# Mutating a minibinder against a phage-like protein from Bacillales

Our target is a phage-like protein from Bacillales: MKLVLRINGKPKTFTVSFVSGRMLRKTLEISKNTNFNNVTLEALDTLVEFVVELFEKQFTVDEFYDGIEADKLLQSVMDCIYQVTGKAAKALEPLSDPNA

Our starting binder is: SEEEEEEEAEELAEEAEEIAEEMEGLLEEDFSNLIRKLVRRLRRMDRILERLKRLAKTPEGMKRYISVFSKFFKIQAKYIEKALAQ

Every structure and binding change here comes from a computer's prediction of the complex, and none is measured.

## p.Arg36Pro and p.Phe72Leu

Following p.Arg36Pro and p.Phe72Leu, the complex shows greatly improved predicted binding. In binder helix 2, proline gives up arginine's salt bridge to target Asp97. In helix 3, leucine only grazes target Tyr82, as phenylalanine does. Binder Asp46 settles against that tyrosine, but the contacts hardly explain so large a gain, and we cannot credit either mutation alone. This candidate becomes the reference, the best design so far, on which we build.

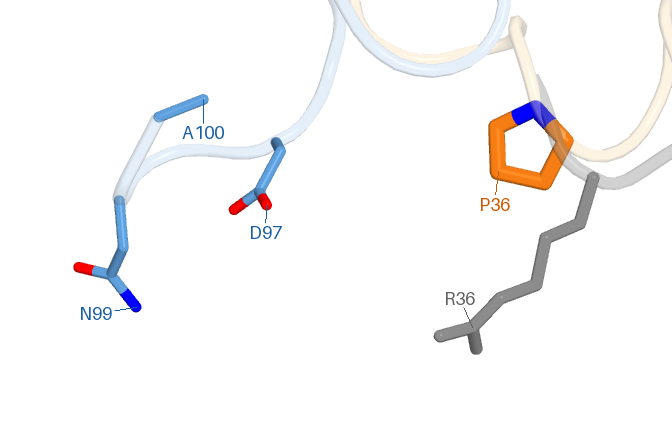
Here is p.Arg36Pro, with the old side chain gray, the new one orange, and target Asp97, Asn99 and Ala100 blue. Each close-up shows one of several predicted models, with close polar atoms joined by dashes; the text follows the consensus of the predictions, so the two can differ.

## p.Leu49Trp and p.Tyr79Trp

Applied to this binder, p.Leu49Trp and p.Tyr79Trp are predicted to be detrimental to binding. Tryptophan 49, in helix 2, meets target Tyr82 just as leucine does. Tryptophan 79, in helix 3, adds a hydrogen bond to the backbone of target Ala89 and reaches target Leu92, which binder Leu84 releases. Perhaps the bulkier rings fit awkwardly despite their new contacts. We keep the reference.

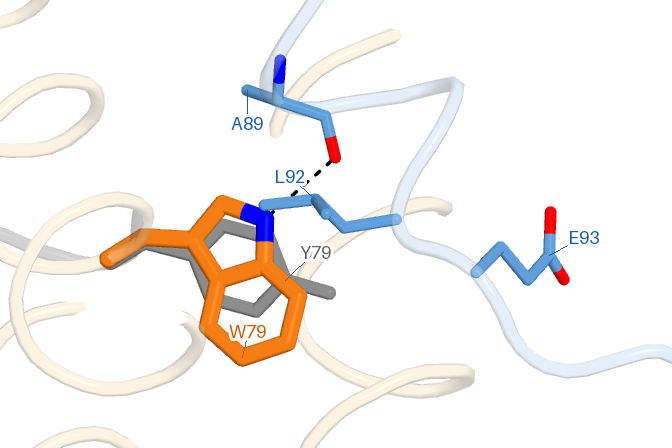
We see p.Tyr79Trp beside target Ala89, Leu92 and Glu93.

## p.Leu72Val

Here is the call for p.Leu72Val: predicted binding is about flat. Valine rests more fully against target Tyr82. Elsewhere, binder Tyr79 gains target Leu92 while binder Ile80 and Leu84 lose it, so the shifts may simply cancel. Leucine stays.

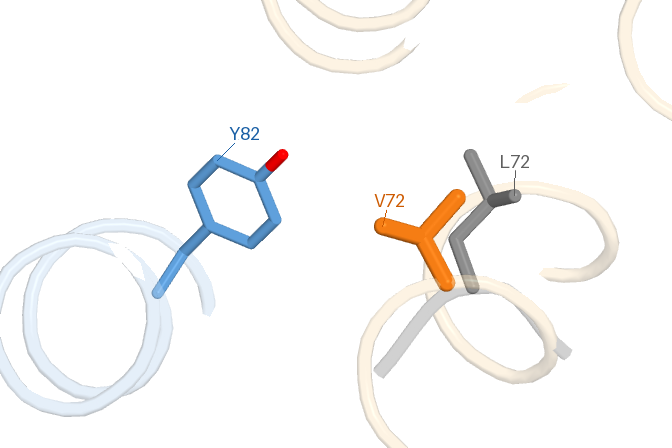
This is p.Leu72Val next to target Tyr82.

## p.Phe69Tyr and p.Phe73Tyr

The modelled affinity conferred by p.Phe69Tyr and p.Phe73Tyr roughly equals that of the reference. Both helix 3 rings keep their largely hydrophobic surroundings, including target Phe36. Both also gain hydrogen bonds to the target backbone, position 69 at Met78 and position 73 at Thr27 and Ser31. Those bonds may only repay the cost of taking hydroxyl groups out of water. We retain both phenylalanines.

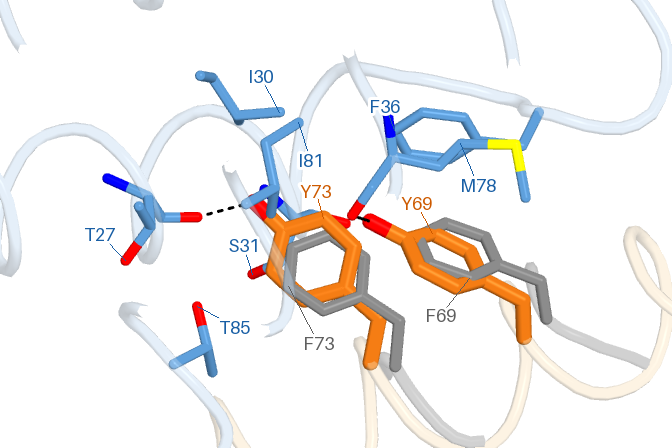
Here p.Phe69Tyr and p.Phe73Tyr sit among target Thr27, Ser31, Phe36 and Met78.

## p.Gln76His

When p.Gln76His is introduced, the complex is predicted to be weaker. In helix 3, histidine keeps glutamine's contacts with target Tyr82 and Thr85, including the hydrogen bond to the threonine. Binder Leu84 loses target Leu92, but that also happens with the neutral p.Leu72Val, so the contacts leave this decline unexplained. The reference stands.

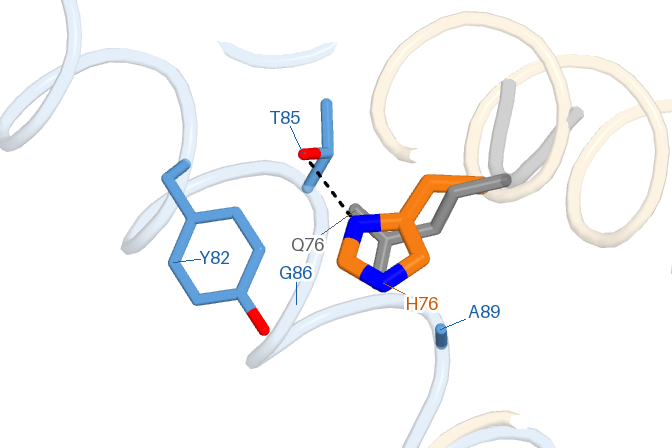
We see p.Gln76His with target Tyr82, Thr85, Gly86 and Ala89.

## p.Phe69Met

The p.Phe69Met mutation compromises predicted affinity. Methionine still touches target Met78 and Tyr82 and adds target Asp79, but it loses target Phe36, as does binder Ile66. Since tyrosine keeps that contact and is tolerated, we can infer that this site prefers an aromatic ring to a flexible chain. We set this candidate aside.

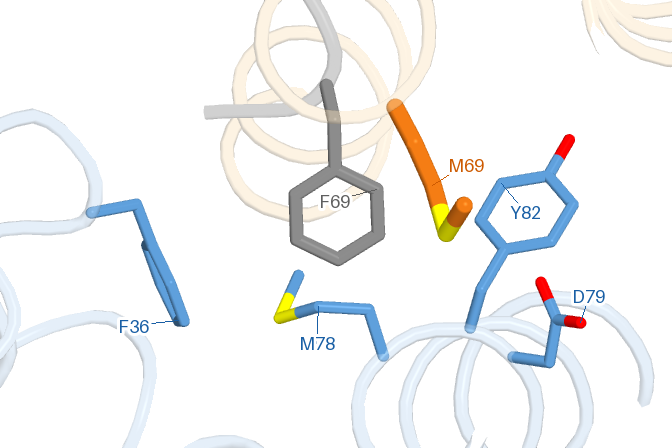
This view shows p.Phe69Met with target Phe36, Met78, Asp79 and Tyr82.

## p.Leu49Met and p.Phe73Met

Following p.Leu49Met and p.Phe73Met, the complex shows impaired binding in the prediction. Binder position 49 keeps its partner, target Tyr82. At position 73, methionine picks up that tyrosine but loses target Thr27, Ile30 and Phe36. A thin chain probably fills this broad site less well than a ring, though the pairing prevents firm blame. Neither mutation is kept.

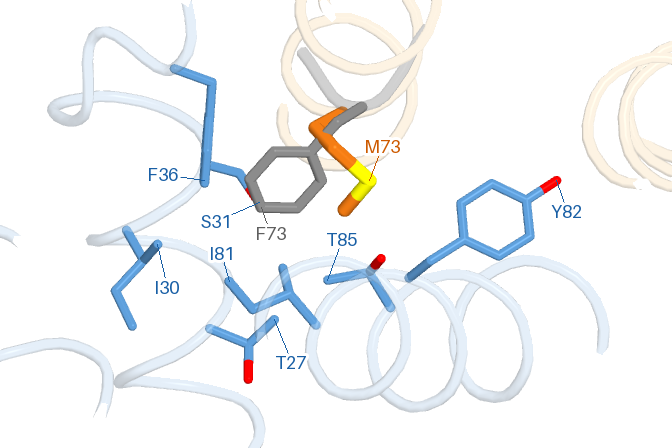
Here is p.Phe73Met among target Thr27, Ile30, Phe36 and Ile81.

## p.Ala83Asp

Applied to the reference, p.Ala83Asp is predicted to harm binding. Near the end of helix 3, both alanine and aspartate touch target Leu92, while binder Leu84 loses that contact after the change. A charged group is plausibly a poor neighbor for this hydrophobic side chain. Alanine remains.

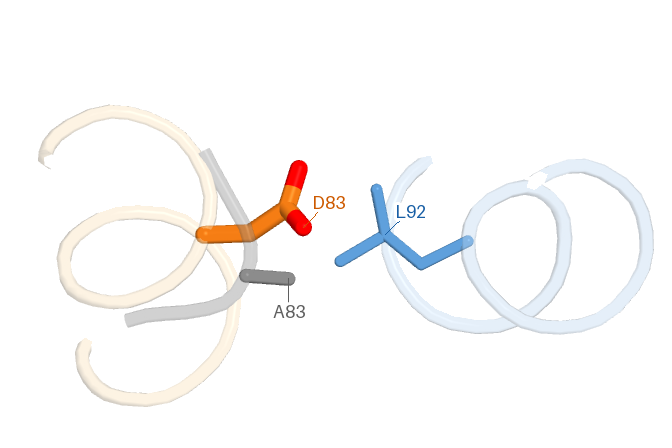
We see p.Ala83Asp beside target Leu92.

## p.Ser70Asp

The call for p.Ser70Asp is that predicted binding is up. Serine, in helix 3, only brushes the target loop at Phe36 and Asn37. Aspartate lies against target Phe36 and hydrogen bonds to its backbone, while binder Lys74 and Tyr79 gain backbone bonds to target Thr34 and Leu92, respectively. Loops often leave backbone amides available, and a carboxylate is a good acceptor, which may explain the gain. This candidate becomes the reference.

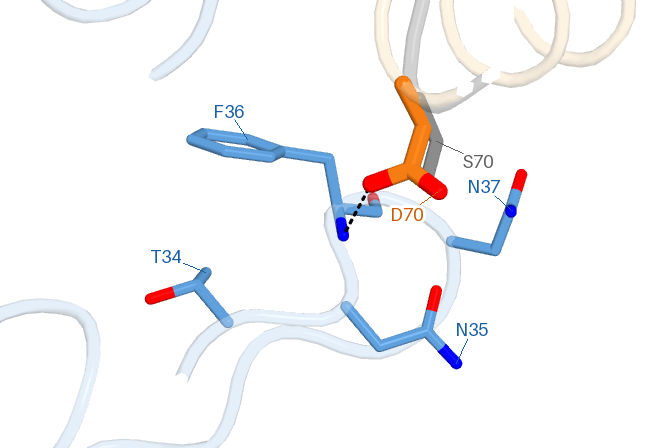
This is p.Ser70Asp alongside target Thr34, Asn35, Phe36 and Asn37.

## p.Lys53His and p.Ile66Tyr

The expected affinity with p.Lys53His and p.Ile66Tyr trails that of the reference. In helix 2, histidine stays beside target Gln75 but lacks lysine's salt bridge to target Asp79. In helix 3, tyrosine keeps target Met78 but trades target Phe36 for Leu74. Either the missing charge pair or the altered hydrophobic fit could be responsible. We carry neither forward.

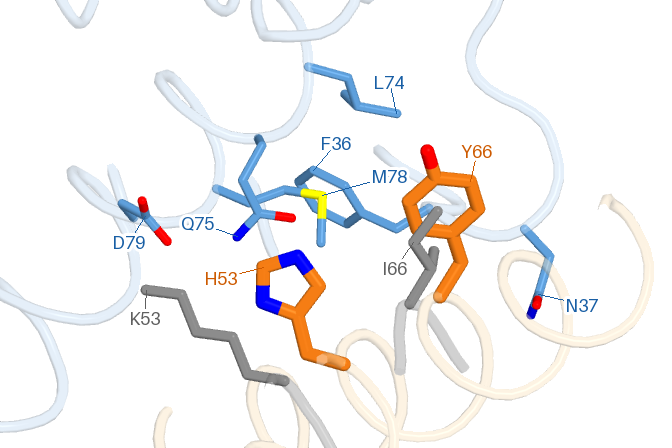
Here are p.Lys53His and p.Ile66Tyr with target Phe36, Leu74, Gln75, Met78 and Asp79.

## p.Tyr79Lys and p.Glu81Phe

When p.Tyr79Lys and p.Glu81Phe are introduced, the modelled complex is much weaker. Lysine abandons tyrosine's contacts with target Ala89 and Leu92 and pairs with target Glu93, which loses its salt bridge to binder Arg43. Further along helix 3, phenylalanine gives up glutamate's bridge to target Lys32 and finds no lasting partner. The new charge pair thus seems merely to replace an existing one, leaving the other losses unpaid. The reference is unchanged.

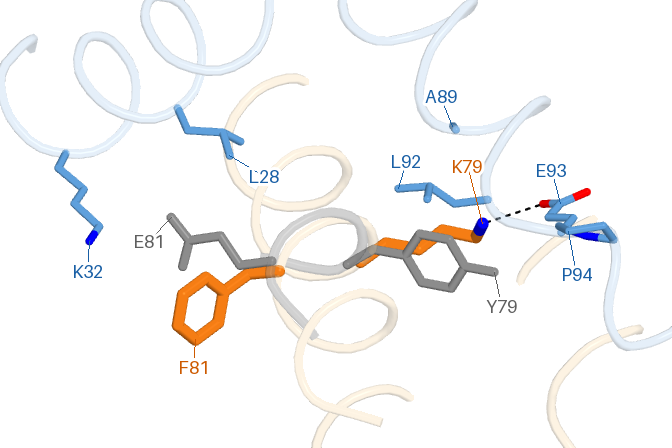
We see p.Tyr79Lys and p.Glu81Phe with target Lys32, Ala89, Leu92 and Glu93.

## p.Pro36Thr and p.Ile80Val

Together, p.Pro36Thr and p.Ile80Val compromise computed affinity. Binder position 36 makes no consistent contact either way. In helix 3, Ile80 nestles among target Leu24, Leu28, Thr85, Ala88, Ala89 and Leu92, and the shorter valine loses Thr85 and Leu92. An underfilled patch is a reasonable reading, although removing proline could also alter the binder's backbone. We discard both.

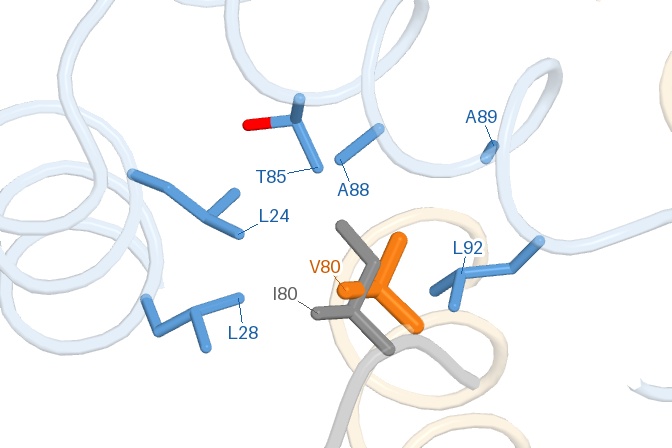
This view shows p.Ile80Val among target Leu24, Leu28, Thr85 and Leu92.

## p.Arg40Met and p.Asp46Leu

Following p.Arg40Met and p.Asp46Leu, predicted binding is essentially unchanged. Both lie in helix 2, where methionine gives up only a glancing contact with target Asn99. Leucine replaces aspartate's hydrogen bond to target Tyr82 with nonpolar contact, and binder Glu50 now bonds to that tyrosine, perhaps compensating. We stay with the reference.

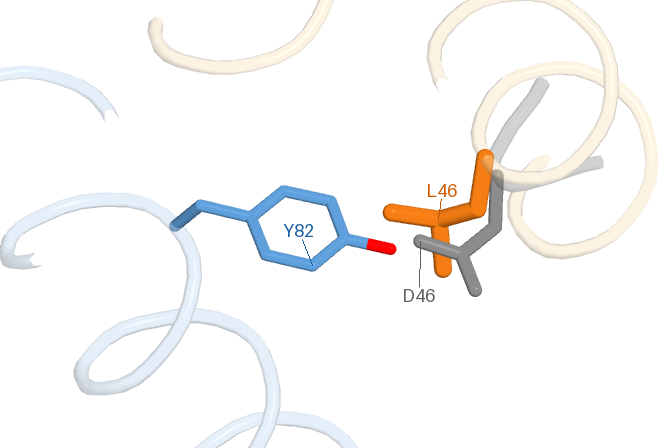
Here is p.Asp46Leu beside target Tyr82.

## p.Asp70His

Applied to this binder, p.Asp70His is predicted to be detrimental. Histidine touches target Asn35 and Phe36 but lacks aspartate's bond to the loop backbone. Binder Lys74 also shifts its backbone bond from target Thr34 to Ser31. Serine and histidine both fall short of aspartate, suggesting that the hydrogen bond matters more than simply touching the loop. Aspartate stays.

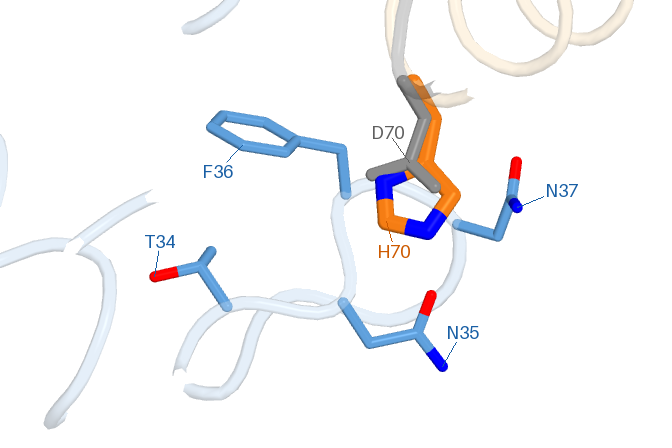
We see p.Asp70His with target Thr34, Asn35, Phe36 and Asn37.

## p.Tyr79Asn and p.Ala83Gly

Here is the call for p.Tyr79Asn and p.Ala83Gly: predicted binding is sharply down. Asparagine only skims target Ala89 and loses target Leu92, backbone bond included. Glycine, lacking alanine's methyl group, scarcely reaches that leucine and may also loosen the helix. Both mutations strip nonpolar surface from the same patch, a likely reason for the drop. Neither is retained.

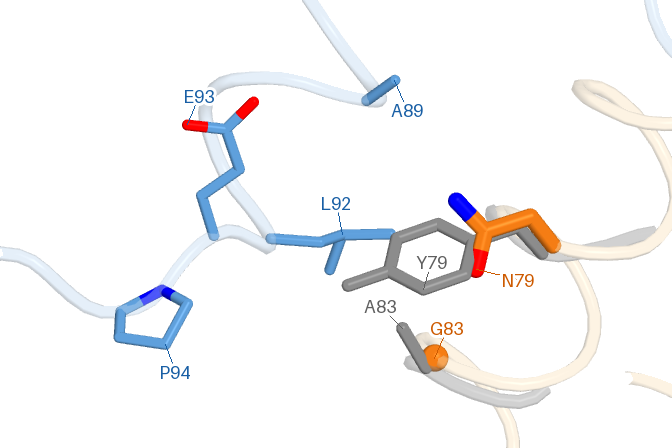
Here are p.Tyr79Asn and p.Ala83Gly near target Ala89, Leu92, Glu93 and Pro94.

## p.Phe69Lys and p.Ile80Leu

The predicted affinity conferred by p.Phe69Lys and p.Ile80Leu falls far behind that of the reference. Lysine forms a salt bridge with target Asp79 but loses target Phe36 and Ile81. Leucine, branched differently from isoleucine, loses target Leu24 and Leu92. We cannot separate the two, but a new charge pair apparently fails to offset poorer hydrophobic fit. The reference holds.

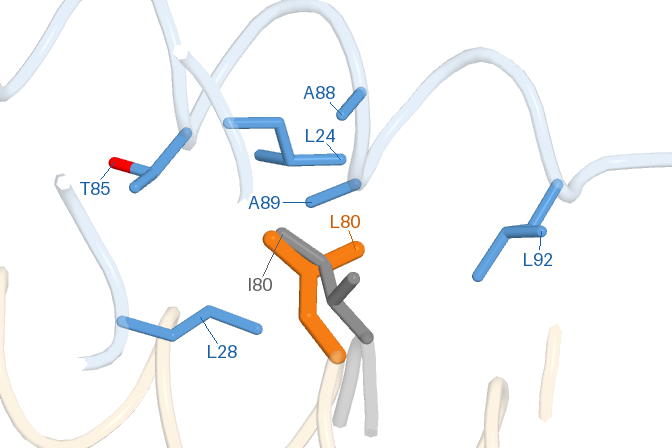
This is p.Ile80Leu among target Leu24, Leu28, Ala88 and Leu92.

## p.Asn33Lys and p.Gln76Lys

When p.Asn33Lys and p.Gln76Lys are introduced, the complex is predicted to be tighter. Position 33, in helix 2, has no regular target partner before or after. At position 76, lysine gives up the hydrogen bond to target Thr85 and lies along that residue and target Ala89, while binder Asp46 and Glu50 gain contacts with target Tyr82. Lysine's long hydrocarbon stem may suit this surface, but an indirect effect from position 33 remains possible. Both mutations enter the reference.

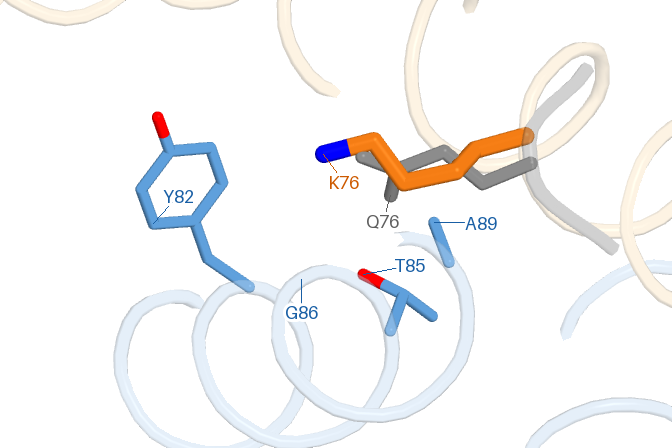
We see p.Gln76Lys with target Tyr82, Thr85, Gly86 and Ala89.

## p.Glu81Met

The p.Glu81Met mutation leaves predicted affinity about the same. Methionine loses the salt bridge to target Lys32 but still touches that residue and target Leu28. The bridge therefore looks dispensable, at least when nonpolar contact remains. We keep glutamate.

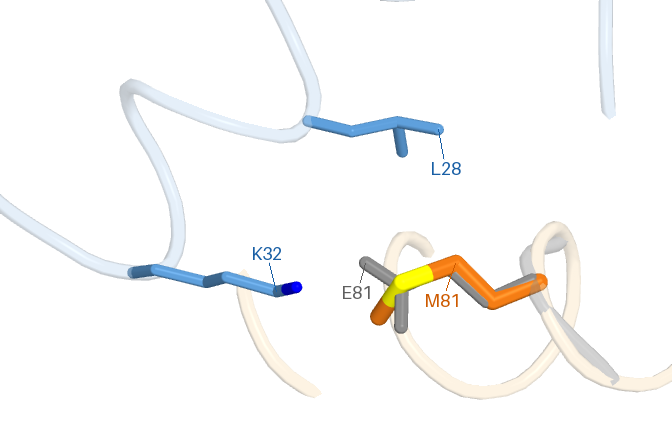
Here is p.Glu81Met beside target Leu28 and Lys32.

## The design with p.Asn33Lys, p.Arg36Pro, p.Ser70Asp, p.Phe72Leu and p.Gln76Lys

Our best design overall has a confidently modelled interface and is predicted to bind far better than the start. Its sequence is: SEEEEEEEAEELAEEAEEIAEEMEGLLEEDFSKLIPKLVRRLRRMDRILERLKRLAKTPEGMKRYISVFDKLFKIKAKYIEKALAQ

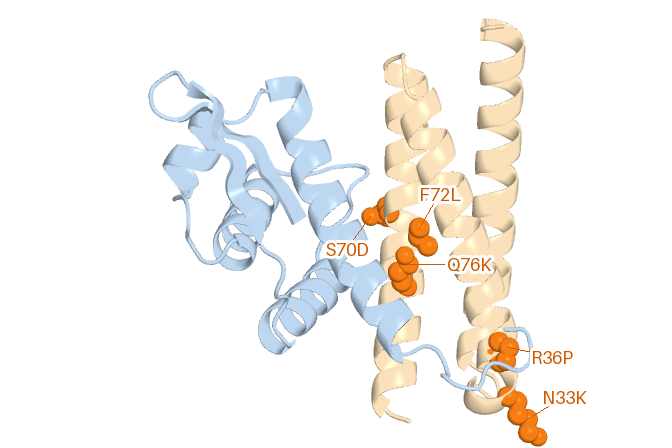
The whole final complex shows the target in pale blue and the binder in pale orange, with side chains that differ from the start as orange spheres.

So what does this target want? The predictions favor a hydrophobic face on binder helix 3, with aromatic rings at positions 69 and 73 against target Phe36 and Ile81. They favor isoleucine at 66, beside target Phe36 and Met78, and at 80, between target Leu28 and Leu92. Binder Tyr79 and Ala83 cover the patch around target Ala89 and Leu92. Several of these preferences rest on paired mutations, so we hold them with some caution.

Around that face, the predictions favor aspartate at binder position 70, bonding to the target's loop backbone. Helix 2 supplies Arg43 and Lys53 for target Glu93 and Asp79, along with hydrogen bond acceptors for target Tyr82. Binder Pro36 with Leu72, and Lys33 with Lys76, are favored as pairs.

The predictions disfavor candidates that remove the binder's rings at 69, 73 or 79, reshape Ile80, charge position 83, or put histidine at 70 or 76. They also suggest that an extra salt bridge is a poor trade when it costs hydrophobic fit.